# Changing a minibinder against Arp2/3 complex subunit 5A

The starting design is a 93-residue minibinder that lays two helices against a mostly helical face of its target, actin-related protein 2/3 complex subunit 5A from flowering plants (Mesangiospermae).

Target sequence: MAEFVEADNAEAIIARIETKSRKIESLLKQYKHVEALKTALEGSPPKTRDERCKSANWIVVHRALMAIKDIDGMLNALDVEYYDILMKYLYRGLSTGDRPTCDQCLKIHEKLTERAGLGCILRCLTDTINTV

Starting design: SKDFADTLLRLMKILAKAAGVESVKIEPYSSDEDFDYDEEVDFEASYEEISDGYYRITVRLTTDDGSTLDLIMEGYLSEEVAEAFVEVFRAIQ

Computed backbone of the complex, before any changes:
Amino acid sequence: MAEFVEADNAEAIIARIETKSRKIESLLKQYKHVEALKTALEGSPPKTRDERCKSANWIVVHRALMAIKDIDGMLNALDVEYYDILMKYLYRGLSTGDRPTCDQCLKIHEKLTERAGLGCILRCLTDTINTV
Amino acid sequence: SKDFADTLLRLMKILAKAAGVESVKIEPYSSDEDFDYDEEVDFEASYEEISDGYYRITVRLTTDDGSTLDLIMEGYLSEEVAEAFVEVFRAIQ
């Protein structure tokens, strides 16, 4: 009960997301797609219930996700601790109904599930604290 | 919409493959009309154990005009997995 403690206010969280966003834009211009996604997932999800912060972080993650062309290479390079975080954002992407976003998320979901198994799905669906 | 139904079907196929279940069916509860992407499309996911250890997971899509489409996967699963798969579909509503 009440174990979720916000360390920072929403303004501070958004400022960190904006800094991360600028780093991601730089990495994408250098064609460092996997590094951009790793940067996007670091500190994700933001530790807040404020939907402005969650939506801001989603925009940043979405940009990096859409840049990935080699999904197997990305999953090989991504630390396994990020698999559950990634899966949560895939479900957020699927819920948008945006065709290009859903198509990319389904491709990643298929390969991530092959690699991480059903346990990853179960953990994502039972975690009501670290929502994206 | 037609694109959203495709997303749900592709997701069901991914889940079926991951569970080792290859039976995915589409059952029309048709009207003469195709689903219109401009209409609100409700969907409801459910599971049922139809014989010992054999589950049916249904995603039912319904338009405002009462047209329905069922996406169905069936196979030997545990209740934990069947429930989780229903929750996947609920999570993307």

On the binder's first helix, Arg10, Leu11 and Ile14 gather around target Leu106. Salt bridges flank them, joining binder Asp3 and Asp6 to target Arg99, binder Arg10 to target Asp103, and binder Lys17 to target Glu110 and Glu114. The second helix covers a largely hydrophobic surface that includes target Tyr91, Leu94, Leu118, Leu122 and Leu125.

However plausible they seem, the structures and binding effects here are predictions, not measurements. Each design is made from the current lead, the best so far, which at first is the starting design.

## Design 1

Binder Ile14 rests against target Leu106 and Glu110. What follows from changing Ile14 to Arg?

Result: Predicted affinity falls sharply, and the binder can no longer be placed reliably. A long, charged side chain probably suits the nonpolar contact with target Leu106 poorly, even with a glutamate nearby.

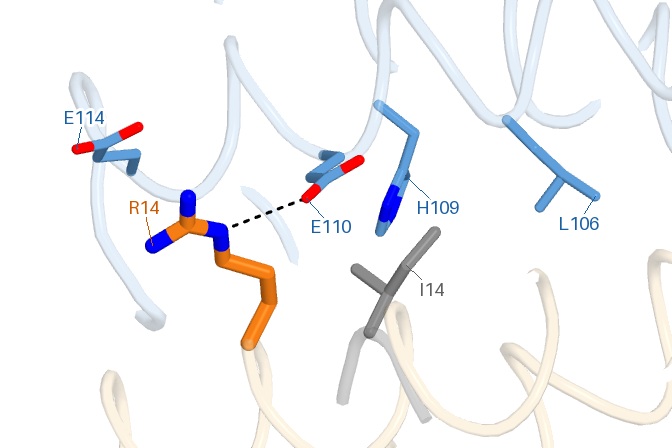
Ile14 to Arg, with the old side chain gray, the new one orange, and target Leu106, His109, Glu110 and Glu114 blue. In every panel, a dashed line is a polar contact in that particular model; the text goes by what most predictions agree on, which may be fewer bonds.

## Design 2

What if the same contacts, target Leu106 and Glu110, are offered an isomer, by changing Ile14 to Leu?

Result: The design scores below the current lead. Leucine meets target His109 and Glu110 but leaves Leu106, and binder Lys17 loses its salt bridge to target Glu114. Shape appears to matter here as well as hydrophobicity.

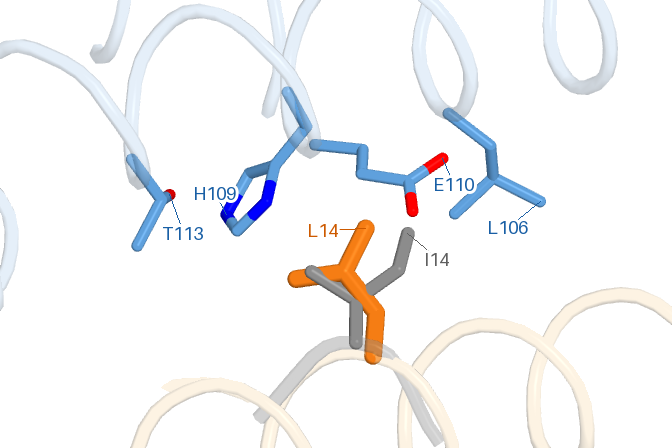
Ile14 to Leu, beside target Leu106, His109, Glu110 and Thr113.

## Design 3

Binder Asp3 pairs with target Arg99, and binder Ile14 sits on target Leu106 and Glu110. Binder Thr68 has no lasting contact, while Ala91 grazes target Leu125. How do Asp3 to Asn, Ile14 to Arg, Thr68 to Ile and Ala91 to Lys fare together?

Result: The predicted effect is strongly negative, with no dependable binding position. Arg14 is damaging alone and could account for this, so little can be said of the other changes.

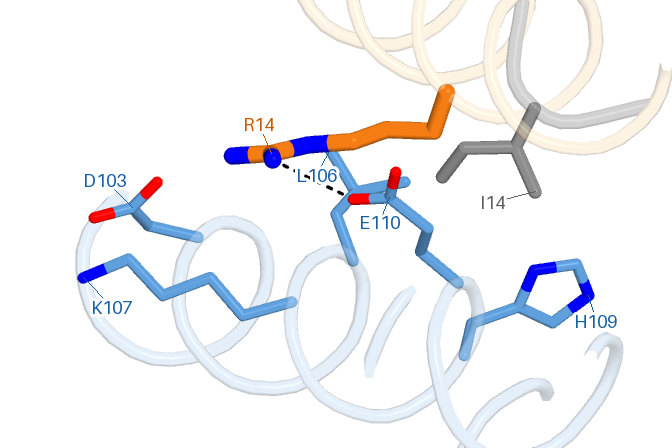
Ile14 to Arg, among target Asp103, Leu106, Lys107, His109 and Glu110.

## Design 4

On the binder's second helix, Ile92 nestles against target Tyr91, Leu94 and Ser95. What does Ile92 to Tyr do?

Result: Predicted affinity decreases greatly, and the arrangement of the complex becomes uncertain. The aromatic ring and its hydroxyl may need more room than this site offers.

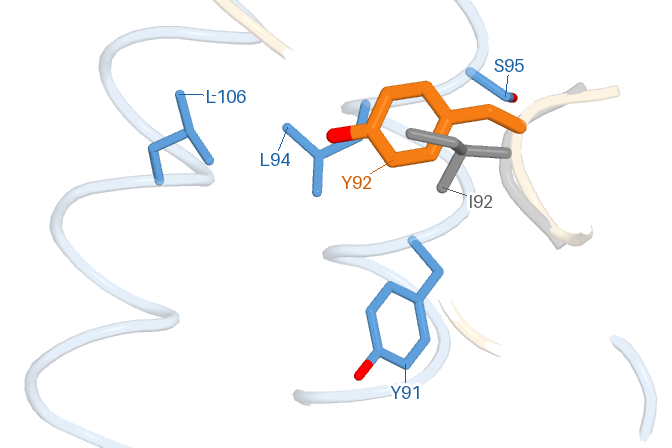
Ile92 to Tyr, overlaid on the earlier design's pose, with target Tyr91, Leu94, Ser95 and Leu106.

## Design 5

Binder Arg10 bridges to target Asp103 and lies along Leu106, but also sits near the like charge of target Arg99. What is the effect of Arg10 to Gly?

Result: Predicted affinity falls. The salt bridge disappears, and glycine only brushes target Leu106. Those losses, perhaps with glycine's weak helix-forming tendency, seem to outweigh any relief from repulsion.

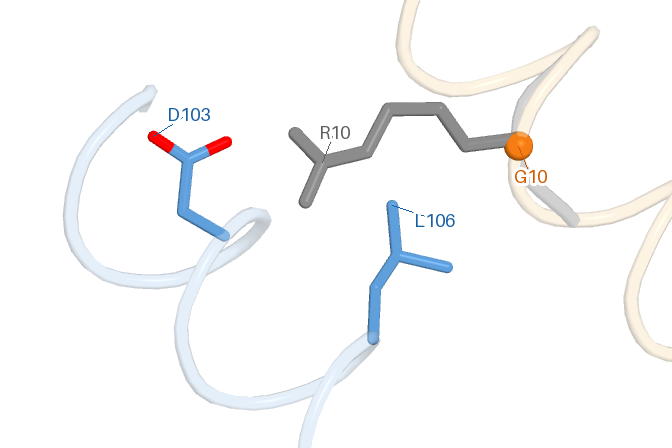
Arg10 to Gly, next to target Asp103 and Leu106.

## Design 6

Binder Leu11 presses against target Leu106. How does Leu11 to Gln compare?

Result: It scores far below the current lead and yields no trustworthy placement. Glutamine is similar in size, so the likely cost is a polar amide in a hydrophobic contact.

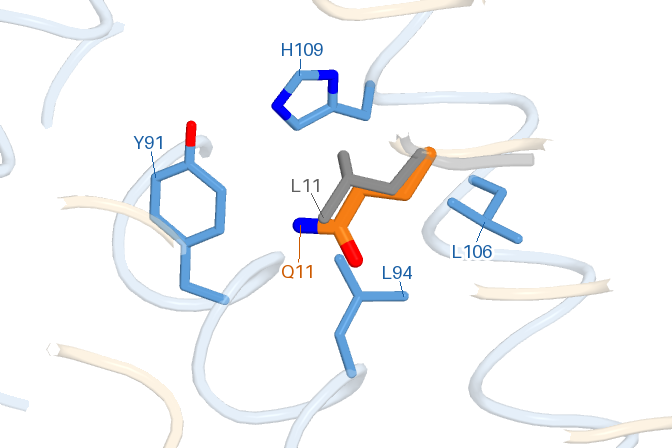
Leu11 to Gln, overlaid on the earlier design's pose, with target Tyr91, Leu94, Leu106 and His109.

## Design 7

Binder Phe4, in the loop before the first helix, makes only glancing contact with target Leu94. What comes of Phe4 to Met?

Result: Predicted affinity rises, and this design becomes the current lead. Methionine holds no persistent contact with the target, so the contacts do not explain the gain.

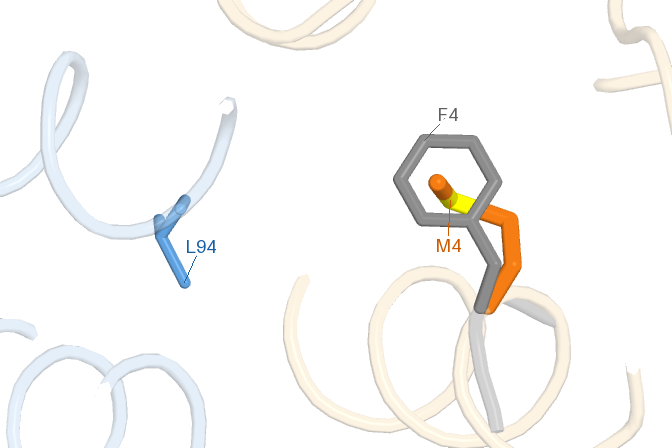
Phe4 to Met, with target Leu94.

## Design 8

Binder Ala91, on the second helix, just reaches target Tyr91, Ser95 and Leu125. What happens with Ala91 to Met?

Result: The predicted effect is positive, and Met91 joins Met4 in the current lead. The new side chain settles against target Tyr91 and Leu125, although binder Ala84 loosens from target Leu122. Methionine probably fills space that alanine is too short to occupy.

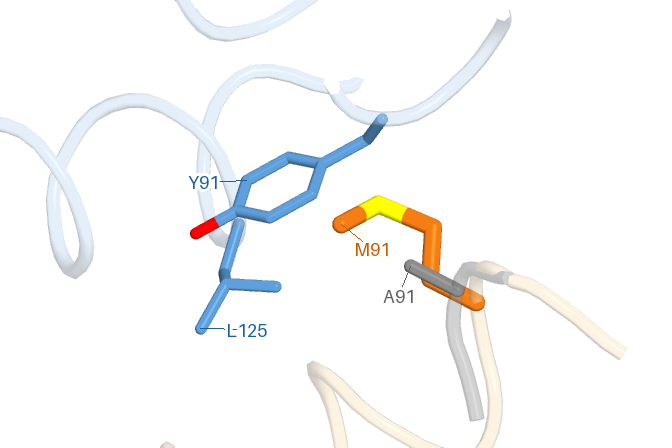
Binder Ala91 to Met, beside target Tyr91 and Leu125.

## Design 9

Binder Ser67 lies on a strand and has no regular partner on the target. Does Ser67 to Asp matter?

Result: Predicted affinity is essentially unchanged, and the change is not kept. Aspartate finds no partner either, which likely explains the indifference.

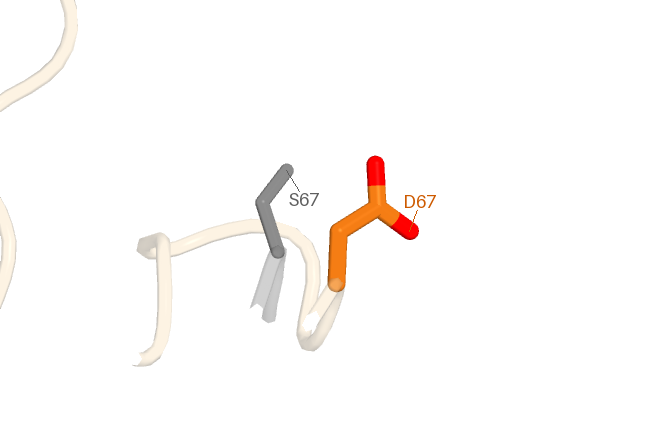
Ser67 to Asp, with no target residue near enough to draw.

## Design 10

Binder Asp3 and Arg10 pair with target Arg99 and Asp103, respectively. Binder Arg10, Leu11 and Ile14 all touch target Leu106, the last also reaching target His109 and Glu110. What do Asp3 to Arg, Arg10 to His, Leu11 to Ala and Ile14 to Phe do together?

Result: Predicted affinity falls steeply, and no convincing complex emerges. Disturbed packing around target Leu106 and a positive charge facing target Arg99 are both plausible causes, but they cannot be separated.

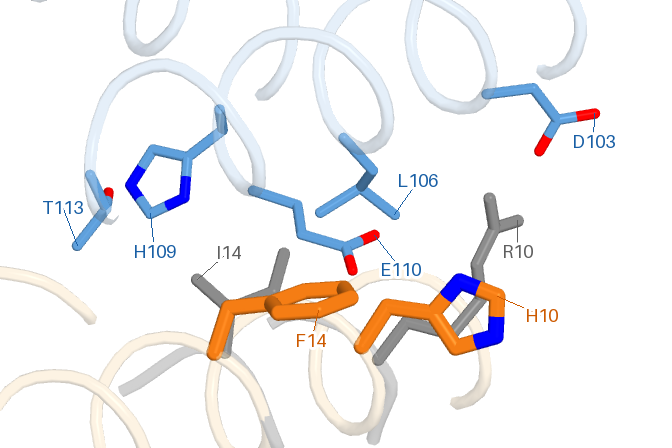
Ile14 to Phe and Arg10 to His, with target Asp103, Leu106, His109, Glu110 and Thr113.

## Design 11

Binder Asp3 pairs with target Arg99, and binder Ala18 touches target Leu118. Binder Met91 and Ile92 together cover target Tyr91, Leu94, Ser95 and Leu125. Where do Asp3 to Ile, Ala18 to Leu, Met91 to Arg and Ile92 to Leu leave the design?

Result: It scores about level with the current lead, which stays. Binder Ile3 has no salt bridge, and Leu92 retains only target Leu94. However, binder Leu18 contacts target Gly117 and Leu118, and binder Met4 reaches target Arg99. Binder Arg91 still lies against target Tyr91 and Leu125, adding a hydrogen bond to the latter's backbone. Gains and losses may cancel.

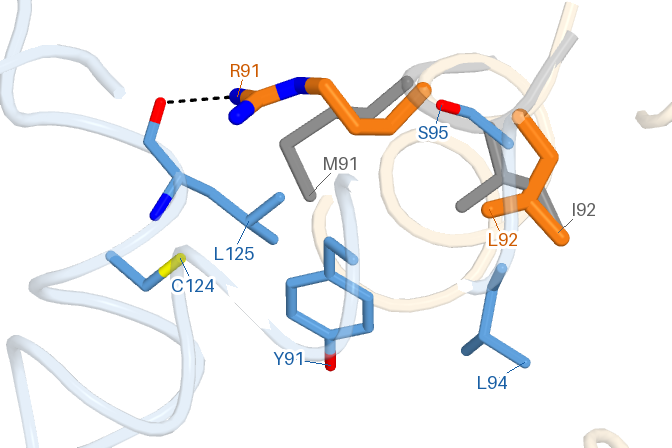
Met91 to Arg and Ile92 to Leu, with target Tyr91, Leu94, Ser95, Cys124 and Leu125.

## Design 12

Binder Asp3 forms a salt bridge with target Arg99, whereas binder Ser1, Glu39 and Ile50 make no consistent contact. What follows from Ser1 to Arg, Asp3 to Asn, Glu39 to Ala and Ile50 to Leu?

Result: Predicted affinity increases, and all four changes enter the current lead. Binder Asn3 rests on target Arg99 and hydrogen-bonds to it, while binder Asp6 regains its salt bridge there and Asp38 adds another. Binder Lys2 hydrogen-bonds to the backbone of target Ser95. The other changed residues remain unengaged. This polar network may explain the gain, though no single change can be credited.

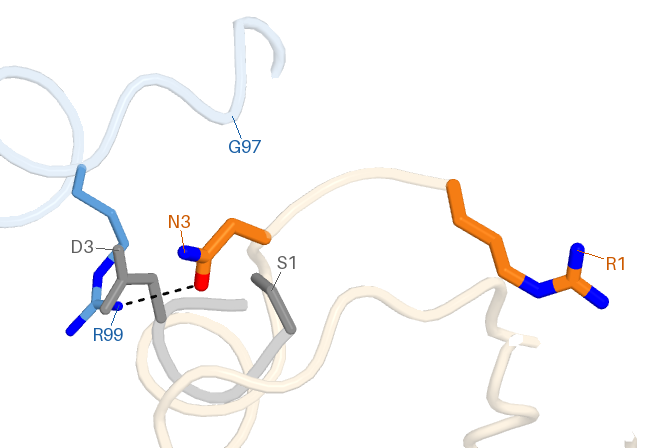
Asp3 to Asn and Ser1 to Arg, with the old binder overlaid on the new pose, near target Gly97 and Arg99.

## Design 13

Binder Leu69 is a strand residue without sustained target contact. What does shortening it, Leu69 to Ala, do?

Result: The predicted effect is about neutral, and the current lead keeps leucine. Alanine does not engage the target either, so this position seems to contribute little to the interface.

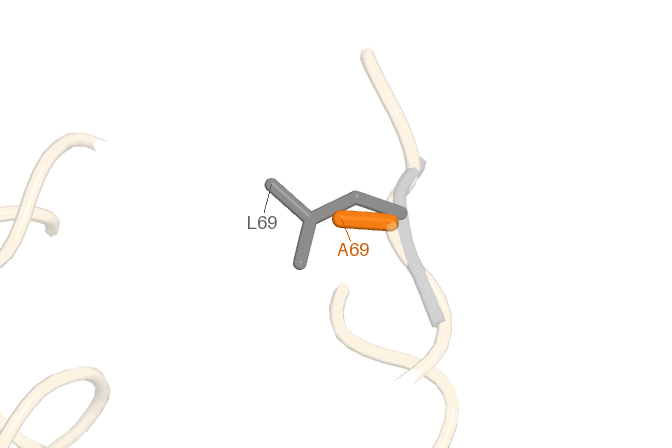
Leu69 to Ala, with no target residue within drawing range.

## Design 14

Binder Arg10 still pairs with target Asp103 and leans on Leu106. How does Arg10 to Tyr fare?

Result: Predicted affinity decreases. Tyrosine touches target Leu106 and Glu110 and hydrogen-bonds to the glutamate, but the bridge to target Asp103 is gone. Target Arg99 also loses its packing with binder Asn3 and its bridge to binder Asp38. As with glycine, the missing positive charge is a likely cause.

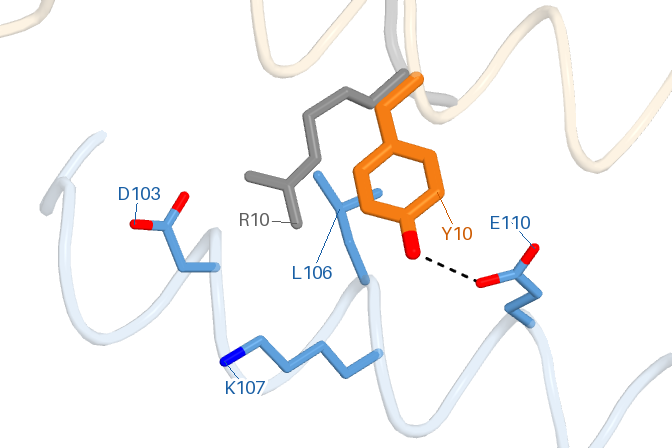
Arg10 to Tyr, among target Asp103, Leu106, Lys107 and Glu110.

## Design 15

Binder Asn3 hydrogen-bonds to target Arg99, and binder Arg10 engages target Asp103 and Leu106. Binder Leu15 skims target His109 and Ile121, as binder Glu80 does target Leu122. What comes of Asn3 to Ser, Arg10 to Val, Leu15 to Tyr and Glu80 to Arg?

Result: The combination scores far below the current lead, and its position on the target is unresolved. Valine cannot bridge to target Asp103, and tyrosine may crowd its surroundings, but neither cause is isolated.

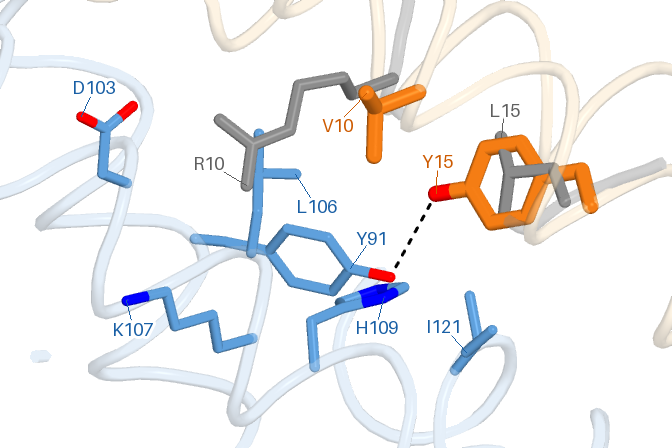
Leu15 to Tyr and Arg10 to Val, with target residues including Asp103, Leu106, His109 and Ile121.

## Design 16

Binder Leu11 touches target Leu106, and binder Asp38 pairs with target Arg99. Binder Val81 grazes target Leu118, while binder Ile92 meets target Tyr91, Leu94 and Ser95. What do Leu11 to Asn, Asp38 to Ile, Val81 to Pro and Ile92 to Gln do?

Result: Predicted affinity falls a long way, leaving no reliable model of the complex. Two hydrophobic side chains turn polar, a paired charge disappears and proline enters a helix. Any of these could contribute.

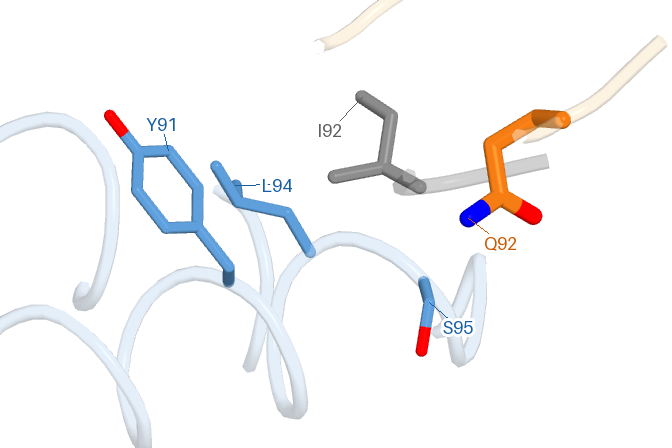
Ile92 to Gln, overlaid on the earlier design's pose, with target Tyr91, Leu94 and Ser95.

## Design 17

Binder Lys2 hydrogen-bonds to the backbone of target Ser95, and binder Phe85 lies on target Leu118. Binder Leu15 lightly touches target His109 and Ile121, as binder Ala84 does target Leu122 and Leu125. How do Lys2 to Ile, Leu15 to Ile, Ala84 to Ile and Phe85 to Trp compare?

Result: The predicted effect is large and negative. Binder positions 2 and 3 lose their hydrogen bonds, Ile15 and Trp85 hold no stable contact, and Ile2 and Ile84 only skim the target. Binder Leu11 gains target His109, apparently too little to offset these combined losses.

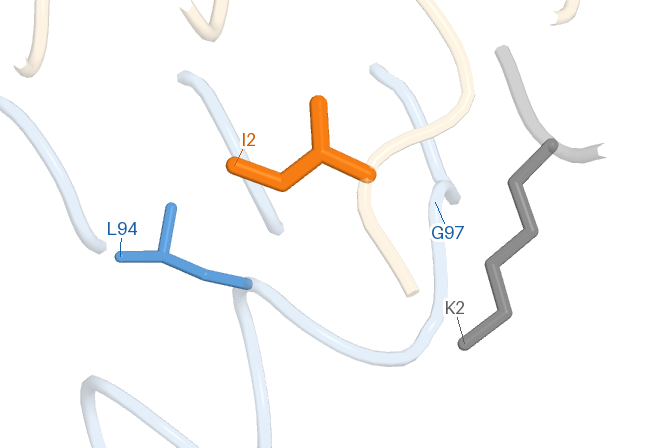
Lys2 to Ile, with the old binder overlaid on the new pose, near target Leu94 and Gly97.

## Design 18

Binder Arg10 and Asp38 bridge to target Asp103 and Arg99, respectively. Binder Glu80 brushes target Leu122, and binder Glu87 rests on target Leu125. What happens with Arg10 to Glu, Asp38 to Phe, Glu80 to Asp and Glu87 to Ser?

Result: Predicted affinity decreases sharply. Both bridges vanish, and binder Asn3 lets go of target Arg99. Binder Lys2 trades its bond to target Ser95 for a backbone hydrogen bond with target Arg99. Binder Asp80 disengages, while Ser87 keeps target Leu125. The lost bridges, and possibly repulsion between binder Glu10 and target Asp103, are reasonable suspects.

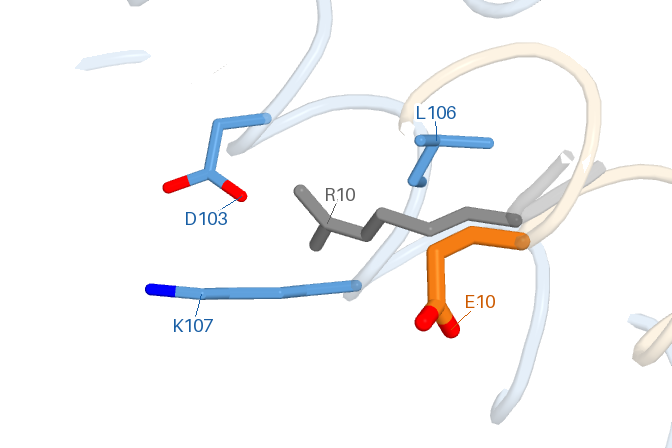
Arg10 to Glu, beside target Asp103, Leu106 and Lys107.

## What this target wants from a binder

Design 12 is the best overall, scoring far above the start with a confidently predicted interface. It carries Ser1 to Arg, Asp3 to Asn, Phe4 to Met, Glu39 to Ala, Ile50 to Leu and Ala91 to Met.

Final design: RKNMADTLLRLMKILAKAAGVESVKIEPYSSDEDFDYDAEVDFEASYEELSDGYYRITVRLTTDDGSTLDLIMEGYLSEEVAEAFVEVFRMIQ

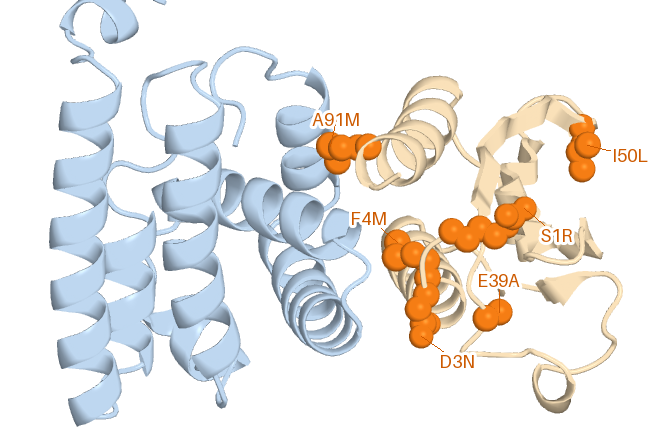
The whole final complex, with the target pale blue, the binder pale orange and side chains that differ from the start as orange spheres.

On the first helix, the predictions favor aliphatic side chains against target Leu106, specifically binder Leu11 and Ile14. Beside them, binder Arg10 supplies both a nonpolar stem for that leucine and a positive charge for target Asp103. Binder Thr7 adds packing on target Cys102 and Leu106, and binder Lys17 pairs with target Glu114.

On the second helix, they favor hydrophobic cover: binder Phe85 on target Leu118, binder Val88 and a long side chain such as Met91 on target Tyr91 and Leu125, and binder Ile92 on target Tyr91, Leu94 and Ser95.

Around target Arg99, they favor polar and acidic partners, namely binder Asn3, Asp6 and Asp38, with binder Lys2 bonding to the nearby backbone, though this evidence comes from grouped changes. Binder Met4 is favored for reasons the contacts leave open.

The changes to avoid are arginine or even leucine at binder position 14, a polar amide at 11, tyrosine's bulk at 92 and removal of the arginine at 10. The changes tried at binder strand positions 67 and 69 make little predicted difference.